# Mutating a nanobody against ribosomal protein bS6

The nanobody covered a surface made mainly of β-strands, with some adjoining loops, on the small ribosomal subunit protein bS6 from Clostridia. Aromatic and aliphatic side chains lay there among charged ones. All structures and changes in binding described here came from computation, not experiment.

Target sequence: MDRKYEMVYILNPTLSDEELAAVTERIKTNVENTSATIDNVDDWGRKRLAYEIDDQKEGNYTVMSFSADAEAPKEIERLMKITDGVMRFLIVRQPA

Starting nanobody, numbered sequentially along the chain: QVQLVETGGGLVQPGGSLKLSCAASGSPVSKYMMGWYRQAPGKQRELVATMLPSGGTYSEDSVKGRFTISRDNAKNTVYLQMNSLKPEDTAVYYCNAESTRPGGGDYWGQGTQVTVSS

Structure prediction before any mutation:
């Protein structure tokens, strides 16, 4: 029984374009290696942060929607915590 | 381009409930990542709960199960239902709207005081 989720993640704005692409691909691969299917990736771009993270006042925001069983978000959270370049992330369940 | 006004704060006993309102004008709240933050004296401002434009919601672990963010698009208002309040929830609570477009910033309300004490 799949549920729908969204993940917002913020990448360090000092990463080069090449580094941003590499981190983004690593995140995609990690998510796909769980039970999740990526439904959409929406690049919100560089934005000012609501509060400072890692001494940065900006970050590169991405919103990924995915479908998965109830266990996948926990594994995705673990993987995000150990992914270099990710300053912050959160995972929400989409409303039905 | 959005203005935010928080209401609903006050003094409440431990275990009590409050519902905060964040009335917005100038732009629809559904276009923003809406959030509630709080700041206790001498502490950094911290995220409490957030709602994506899609309607998906997130709450920090310290308030998970007790606080619920919701939205009424017709009233252009975001709410924070706070239950089972504890003295450590005492803070000024701020509503925030974050733009979803590149280069966009965020907008803050003036804050509303919540005090939880016997």
């Amino acid at each position: 029984m799949d549920r729908k989720y969204e993940m917002v993640y913020i990448l360090n704005p000092t990463l080069s374009d090449e580094e941003l692409a590499a981190v983004t691909e690593r995140i995609k691969t990690n998510v796909e290696n769980t039970s999740a299917t990526i439904d959409n990736v929406d690049d919100w771009g560089r934005k000012r942060l609501a509060y400072e993270i890692d001494d940065q006042k900006e970050g590169n925001y991405t919103v990924m929607s995915f479908s998965a069983d109830a266990e996948a978000p926990k594994e995705i959270e673990r993987l995000m915590k150990i992914t270099d370049g990710v300053m912050r992330f959160l995972i929400v369940r989409q409303p039905a | 381009q959005v203005q935010l006004v928080e209401t609903g704060g006050g003094l409440v006993q431990p275990g009590g409930s409050l519902k905060l309102s964040c009335a917005a004008s100038g732009s629809p709240v559904s276009k923003y990542m809406m959030g509630w933050y709080r700041q206790a004296p001498g502490k950094q401002r911290e995220l409490v709960a957030t709602m994506l434009p899609s309607g998906g919601t997130y709450s920090e672990d310290s308030v998970k199960g007790r606080f619920t963010i919701s939205r009424d698009n017709a009233k252009n208002t975001v709410y924070l239902q706070m239950n089972s309040l504890k003295p450590e929830d005492t803070a000024v609570y701020y509503c925030n709207a974050e733009s979803t477009r590149p280069g966009g910033g965020d907008y803050w309300g003036q804050g509303t005081q919540v005090t939880v004490s016997s």

Initially, CDR2 met the target's Glu6, Val8, Leu90 and Val92, CDR1 and CDR3 converged on its Trp44, and the framework reached its Ala50, Tyr51 and Arg88. Each mutant was built on the best design so far, the current lead, and its mutations were retained only if it ranked higher.

## 1. Mutations in CDR2 and CDR3

With Ser54Ala/Gly55Lys/Thr57His/Gly103Met, the nanobody ranked far below the starting design as a predicted binder. Alanine could not supply the hydrogen bond from Ser54 to the target's Glu6, while the other mutations enlarged residues that had only grazed the target. No reliable pose emerged, leaving the cause unresolved.

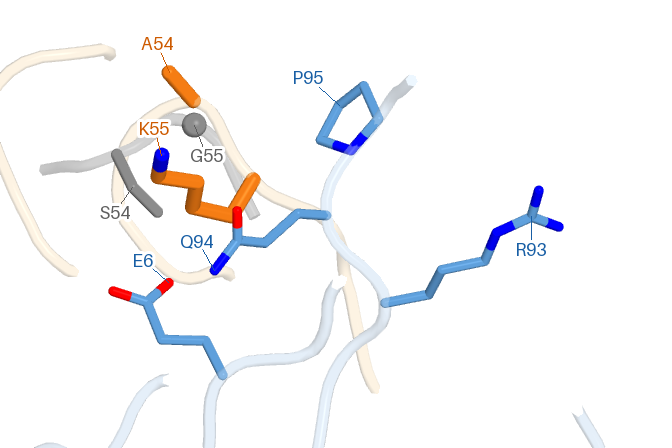
Gly55Lys and Ser54Ala near target Glu6, Arg93 and Pro95, with old side chains gray, new ones orange and target residues blue. Throughout, dashed lines are the polar contacts of just the one model drawn; the description keeps to bonds found in a majority of the models.

## 2. Larger side chains in CDR2 and CDR3

When Leu52His/Ser99Tyr/Thr100Tyr/Asp106Ile was introduced, the predicted complex was much weaker and its arrangement uncertain. Leu52 had rested on the target's Glu6, Val8 and Val92, and Thr100 on its Trp44. A polar histidine may have suited the valines poorly, or the tyrosines may have crowded CDR3.

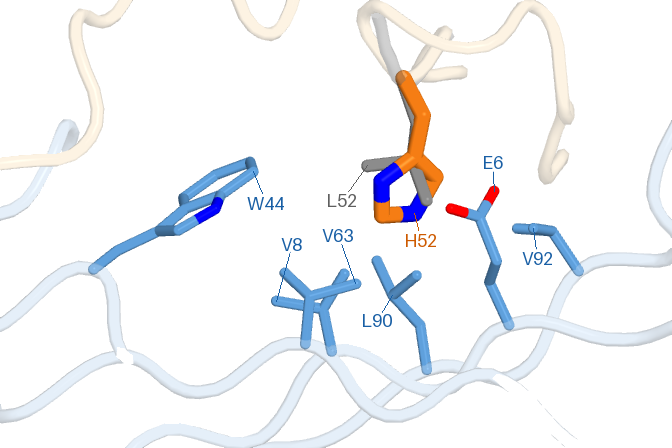
Leu52His, laid onto the earlier pose, near target Glu6, Val8 and Val92.

## 3. Neighbouring positions in CDR2

The Gly56Met/Thr57Val mutant's predicted affinity increased, and it became the current lead. Both positions had been peripheral. Met56 now lay across the target's Lys4 to Glu6 and Val92 to Gln94, while Val57 packed on its Pro95 and formed a backbone hydrogen bond with its Arg93. The added nonpolar contact plausibly outweighed losses elsewhere, including the salt bridge from binder Glu60 to target Arg88.

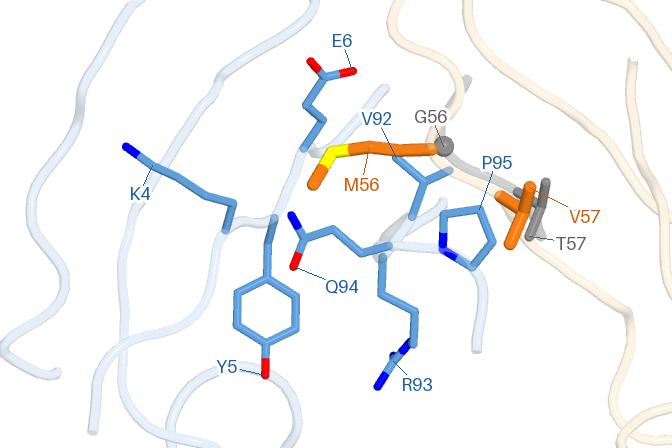
Gly56Met/Thr57Val beside target Lys4 to Glu6 and Val92 to Pro95.

## 4. Positions 57 and 100

Val57Thr/Thr100Pro appeared strongly unfavorable to predicted binding. Thr57 kept the backbone bond to the target's Arg93 but lost the packing on its Pro95. Proline still touched target Trp44, yet may have distorted CDR3, since the binder's Gly103 lost a backbone bond to target Arg46.

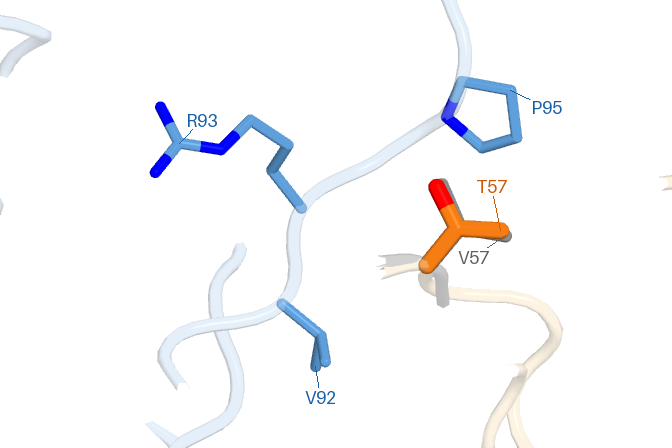
Val57Thr near target Val92, Arg93 and Pro95.

## 5. Contact residues in CDR2 and CDR3

For Met56Gly/Tyr58Leu/Thr100Val/Gly103His, predicted binding moved sharply downward, and no dependable complex was obtained. The mutations removed the broadly packed methionine and the aromatic ring over the target's Leu90, and altered residues contacting its Trp44 and Arg46. Their individual effects could not be separated.

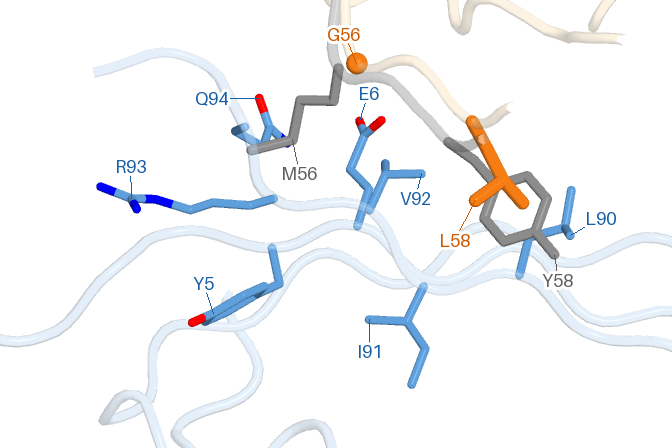
Met56Gly and Tyr58Leu near target Glu6 and Leu90 to Gln94.

## 6. Aromatic residues at 52 and 104

With Leu52Tyr/Gly104Trp, the nanobody likely bound far less well than the current lead, and could not be placed with confidence. Leu52 had fitted against the target's Val8 and Val92, and Gly104 had bonded backbone to backbone with its Arg48. Either site may have lacked room for a ring.

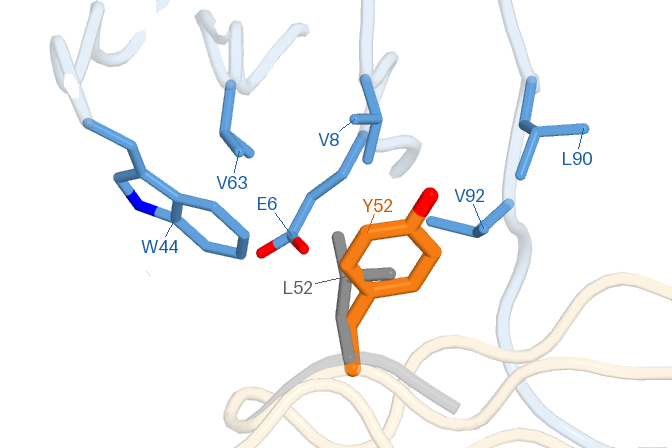
Leu52Tyr, laid onto the earlier pose, near target Val8, Trp44 and Val92.

## 7. Positions 57 and 106

When Val57Ala/Asp106Asn was introduced, the modelled complex was weaker. Asn106 gained hydrogen bonds to the target backbone at Arg48 and Leu49 and packed on its Ala50, where aspartate had made little contact. Ala57 kept the bond to target Arg93 but no longer reached Pro95, which may have cost more than the asparagine contributed.

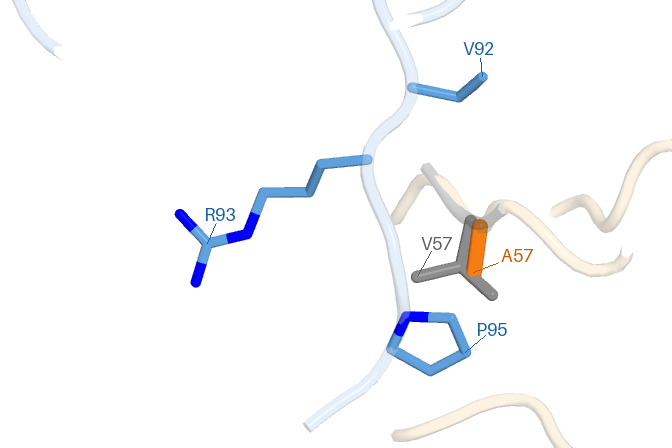
Val57Ala near target Val92, Arg93 and Pro95.

## 8. CDR2 and position 100

The Thr50Ile/Leu52Thr/Gly55Leu/Thr100Glu mutant's predicted affinity decreased greatly, with no credible pose. Positions 50 and 55 had scarcely met the target. Threonine offered its Val8 and Val92 less hydrocarbon than Leu52 had, and glutamate put a charge where Thr100 had touched its Trp44; either could have contributed.

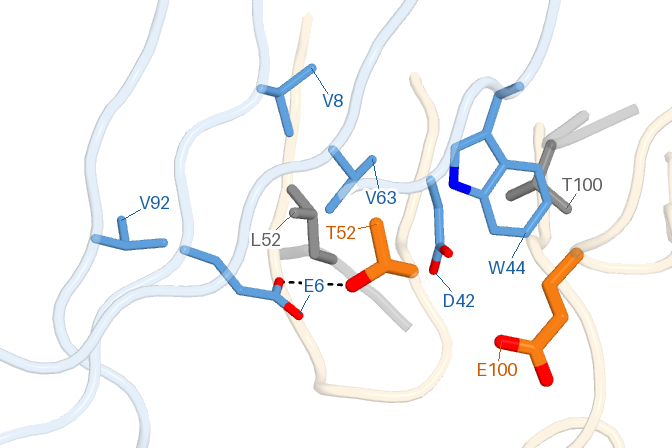
Leu52Thr and Thr100Glu near target Val8, Asp42, Trp44 and Val92.

## 9. Two mutations in each of CDR2 and CDR3

Leu52Val/Ser54Val/Arg101Asn/Gly105Tyr seemed highly unfavorable to computed binding and left the pose undefined. Arg101 and Gly105 had been marginal contacts. The valines shortened the side chain facing the target's Val8 and removed the hydroxyl bonded to its Glu6, perhaps loosening CDR2.

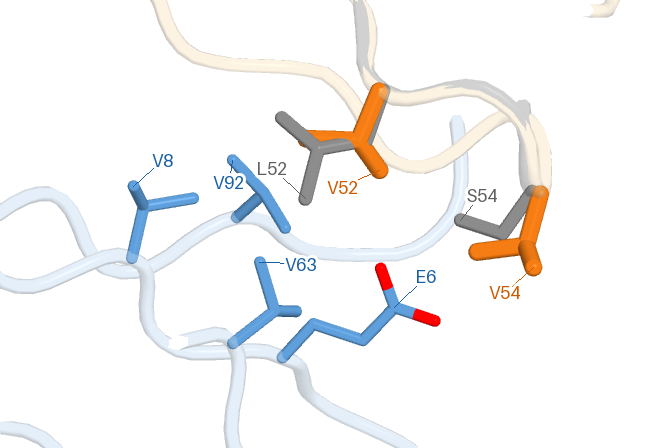
Leu52Val and Ser54Val, laid onto the earlier pose, near target Glu6, Val8 and Val92.

## 10. Positions 50, 56, 101 and 102

For Thr50Val/Met56Gly/Arg101Gly/Pro102Arg, predicted binding moved upward, and this mutant became the current lead. Gly101 formed a backbone hydrogen bond to the target's Lys47. Arg102 preserved the proline's packing on target Trp44 and added a salt bridge to Asp43. In the framework, Gln44 bonded to the backbone of target Glu52, and Glu60 regained target Arg88.

Val50, like threonine, hardly touched target Leu90. Gly56 gave up the methionine's packing, which was thus dispensable in this combination, and Leu52 lost target Val92. The new polar contacts probably compensated, although no mutation could be credited alone.

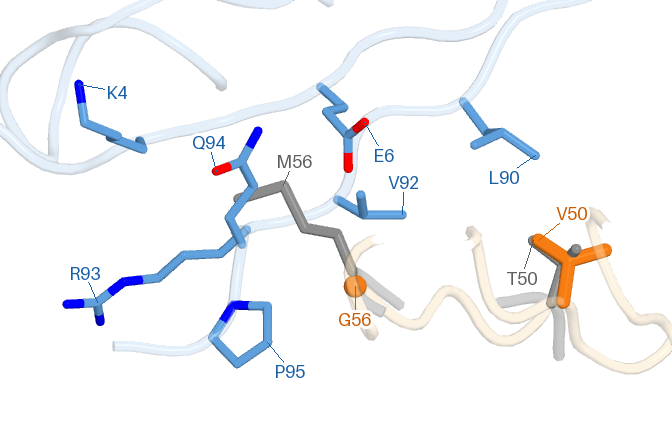
Met56Gly and Thr50Val near target Glu6, Leu90 and Val92 to Pro95.

## 11. Positions 52 and 56

With Leu52Ala/Gly56Asn, the nanobody was predicted to rank far below the current lead and had no convincing pose. Alanine was probably too short to cover the target's Glu6 and Val8 as leucine had, although asparagine at the lightly engaged position 56 may also have interfered.

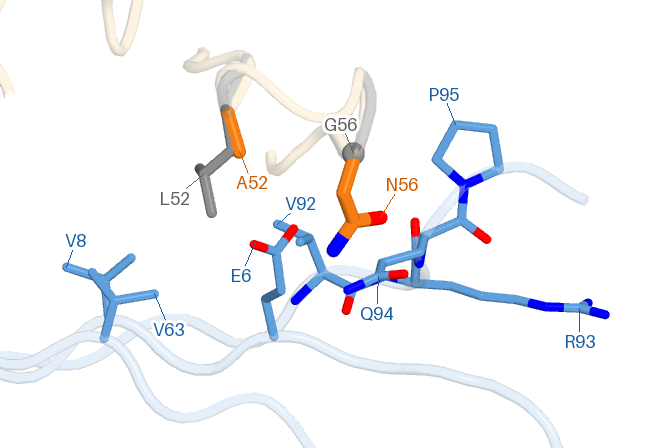
Gly56Asn and Leu52Ala, laid onto the earlier pose, near target Glu6, Val8 and Arg93.

## 12. Charge reversal in CDR3

When Glu98Lys was introduced, the predicted complex was far weaker. Glu98 had packed against the target's Lys47 and formed a salt bridge with it. Lysine instead touched target Tyr61 and bonded to the Arg48 backbone, while the binder's Tyr37 lost target Tyr51. A positive charge was presumably unwelcome so near Lys47 and Arg48.

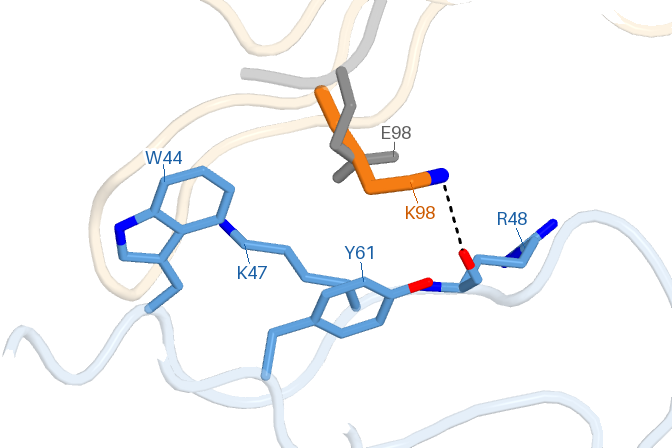
Glu98Lys among target Trp44, Lys47, Arg48 and Tyr61.

## 13. Reversions at 57 and 101

The Val57Thr/Gly101Arg mutant's predicted affinity fell steeply. Position 57 only brushed the target's Val92 with either residue. Arg101 lacked the glycine's backbone bond to target Lys47, and the salt bridge from binder Glu98 to that lysine also disappeared. This suggested that glycine helped shape CDR3, though its effect was not isolated.

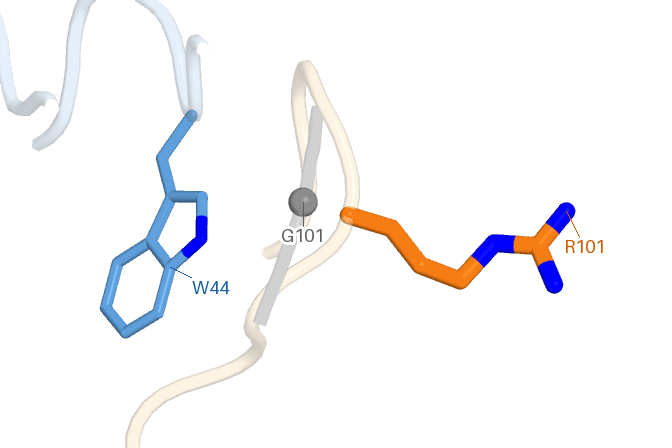
Gly101Arg beside target Trp44.

## 14. Position 55 in CDR2

Gly55Ser, placed in the current lead, appeared very unfavorable to predicted binding. Serine packed on the target's Pro95, which glycine had barely reached, but the binder's Leu52 lost target Val8. These modest shifts hardly explained so large a decline; the loop may have needed a backbone conformation most accessible to glycine.

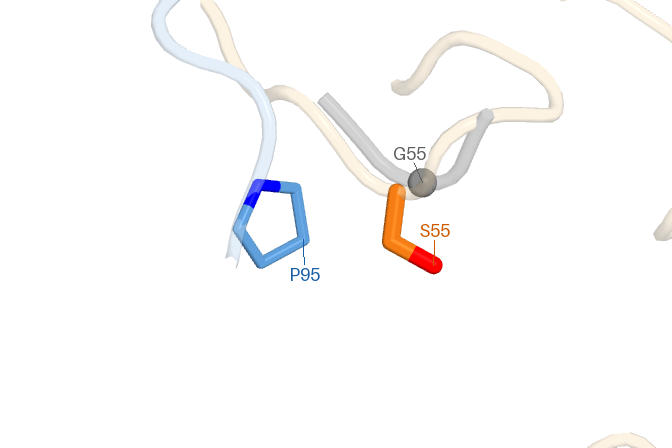
Gly55Ser beside target Pro95.

## 15. Position 58 in CDR2

For Tyr58Ser, predicted binding shifted far downward. Tyrosine had both packed on the target's Leu90 and hydrogen-bonded to its Arg88, whereas the short serine kept only the former contact. The binder's Met33 also left target Trp44, and Glu98 lost its salt bridge, suggesting that the ring helped seat the whole nanobody.

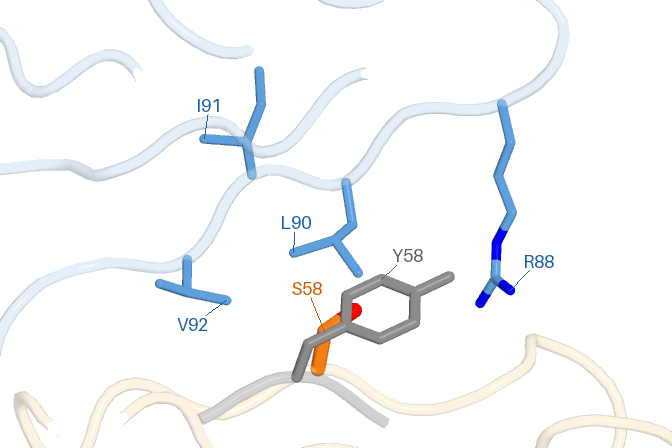
Tyr58Ser near target Arg88, Leu90 and Val92.

## 16. Position 98 in CDR3

With Glu98Leu, the nanobody ranked above the current lead in predicted binding and replaced it. Leucine gave up the salt bridge to the target's Lys47 but packed on that residue, Trp44 and Tyr61. Binder Arg45 gained a bond to the backbone of target Ala50, and Arg102 shifted its packing from target Trp44 to Gly45. The aromatic rings and the lysine's hydrocarbon stem apparently suited a nonpolar partner better than either charge.

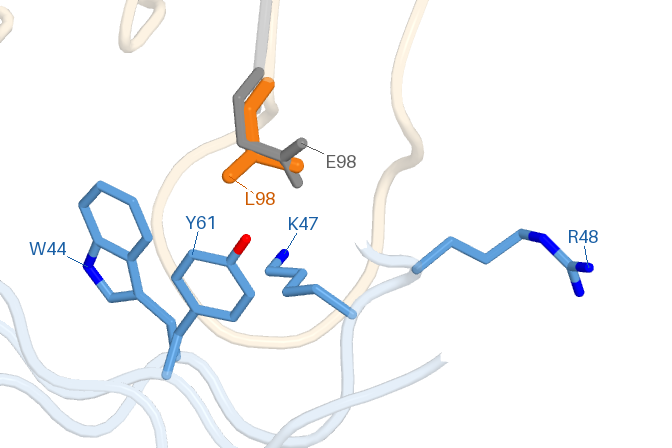
Glu98Leu among target Trp44, Lys47, Arg48 and Tyr61.

## 17. Mutations in all three CDRs

When Met33Phe/Gly55Tyr/Leu98Pro/Ser99Tyr was introduced, the computed complex was much weaker and lacked a trustworthy pose. Met33 and Leu98 had both packed on the target's Trp44, and Ser99 had bonded through its backbone to target Lys47. Added bulk, a proline constraint or the loss of Gly55 could each have been responsible.

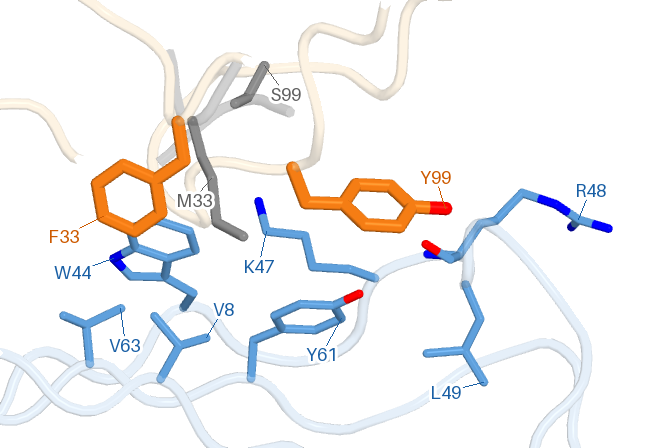
Met33Phe and Ser99Tyr, laid onto the earlier pose, near target Trp44, Lys47 and Tyr61.

## What the target favored

The best design was mutant 16, which carried Thr50Val/Thr57Val/Glu98Leu/Arg101Gly/Pro102Arg relative to the start. Its predicted binding was far better than the starting design's, and its interface was modelled with confidence.

Final nanobody: QVQLVETGGGLVQPGGSLKLSCAASGSPVSKYMMGWYRQAPGKQRELVAVMLPSGGVYSEDSVKGRFTISRDNAKNTVYLQMNSLKPEDTAVYYCNALSTGRGGGDYWGQGTQVTVSS

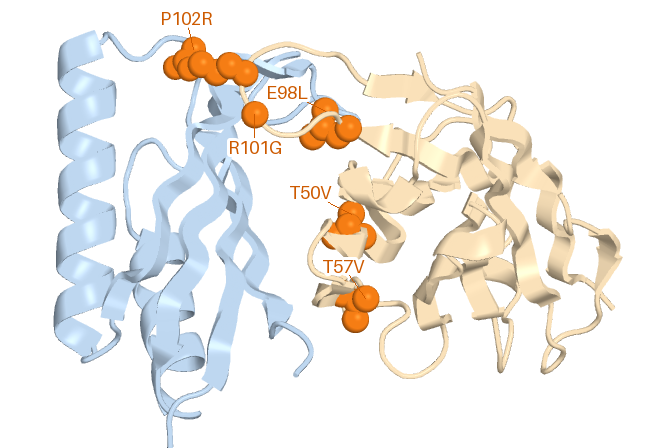
The final complex, with the target pale blue, the binder pale orange and side chains differing from the start as orange spheres.

Single mutations gave the clearest evidence. The predictions favored leucine at binder position 98 against the target's Trp44, Lys47 and Tyr61, a tyrosine at 58 spanning its Arg88 and Leu90, and glycine at 55.

Combined mutations suggested keeping Leu52 against target Val8, the Ser54 hydroxyl for target Glu6, and valine at 57. They also supported a CDR3 with Gly101 and Arg102, which offered backbone bonds to target Lys47 and a positive charge to Asp43. Met33 and Thr100 flanked target Trp44, while the framework contributed Tyr37 and Trp108 on target Ala50 and Glu60 opposite Arg88.

The predictions disfavored a positive charge at 98, a short side chain at 58 and even a small one at 55. Every mutant that replaced Leu52, or put a bulky residue at 99 or 103 to 105, also fared far worse, although always in the company of other mutations.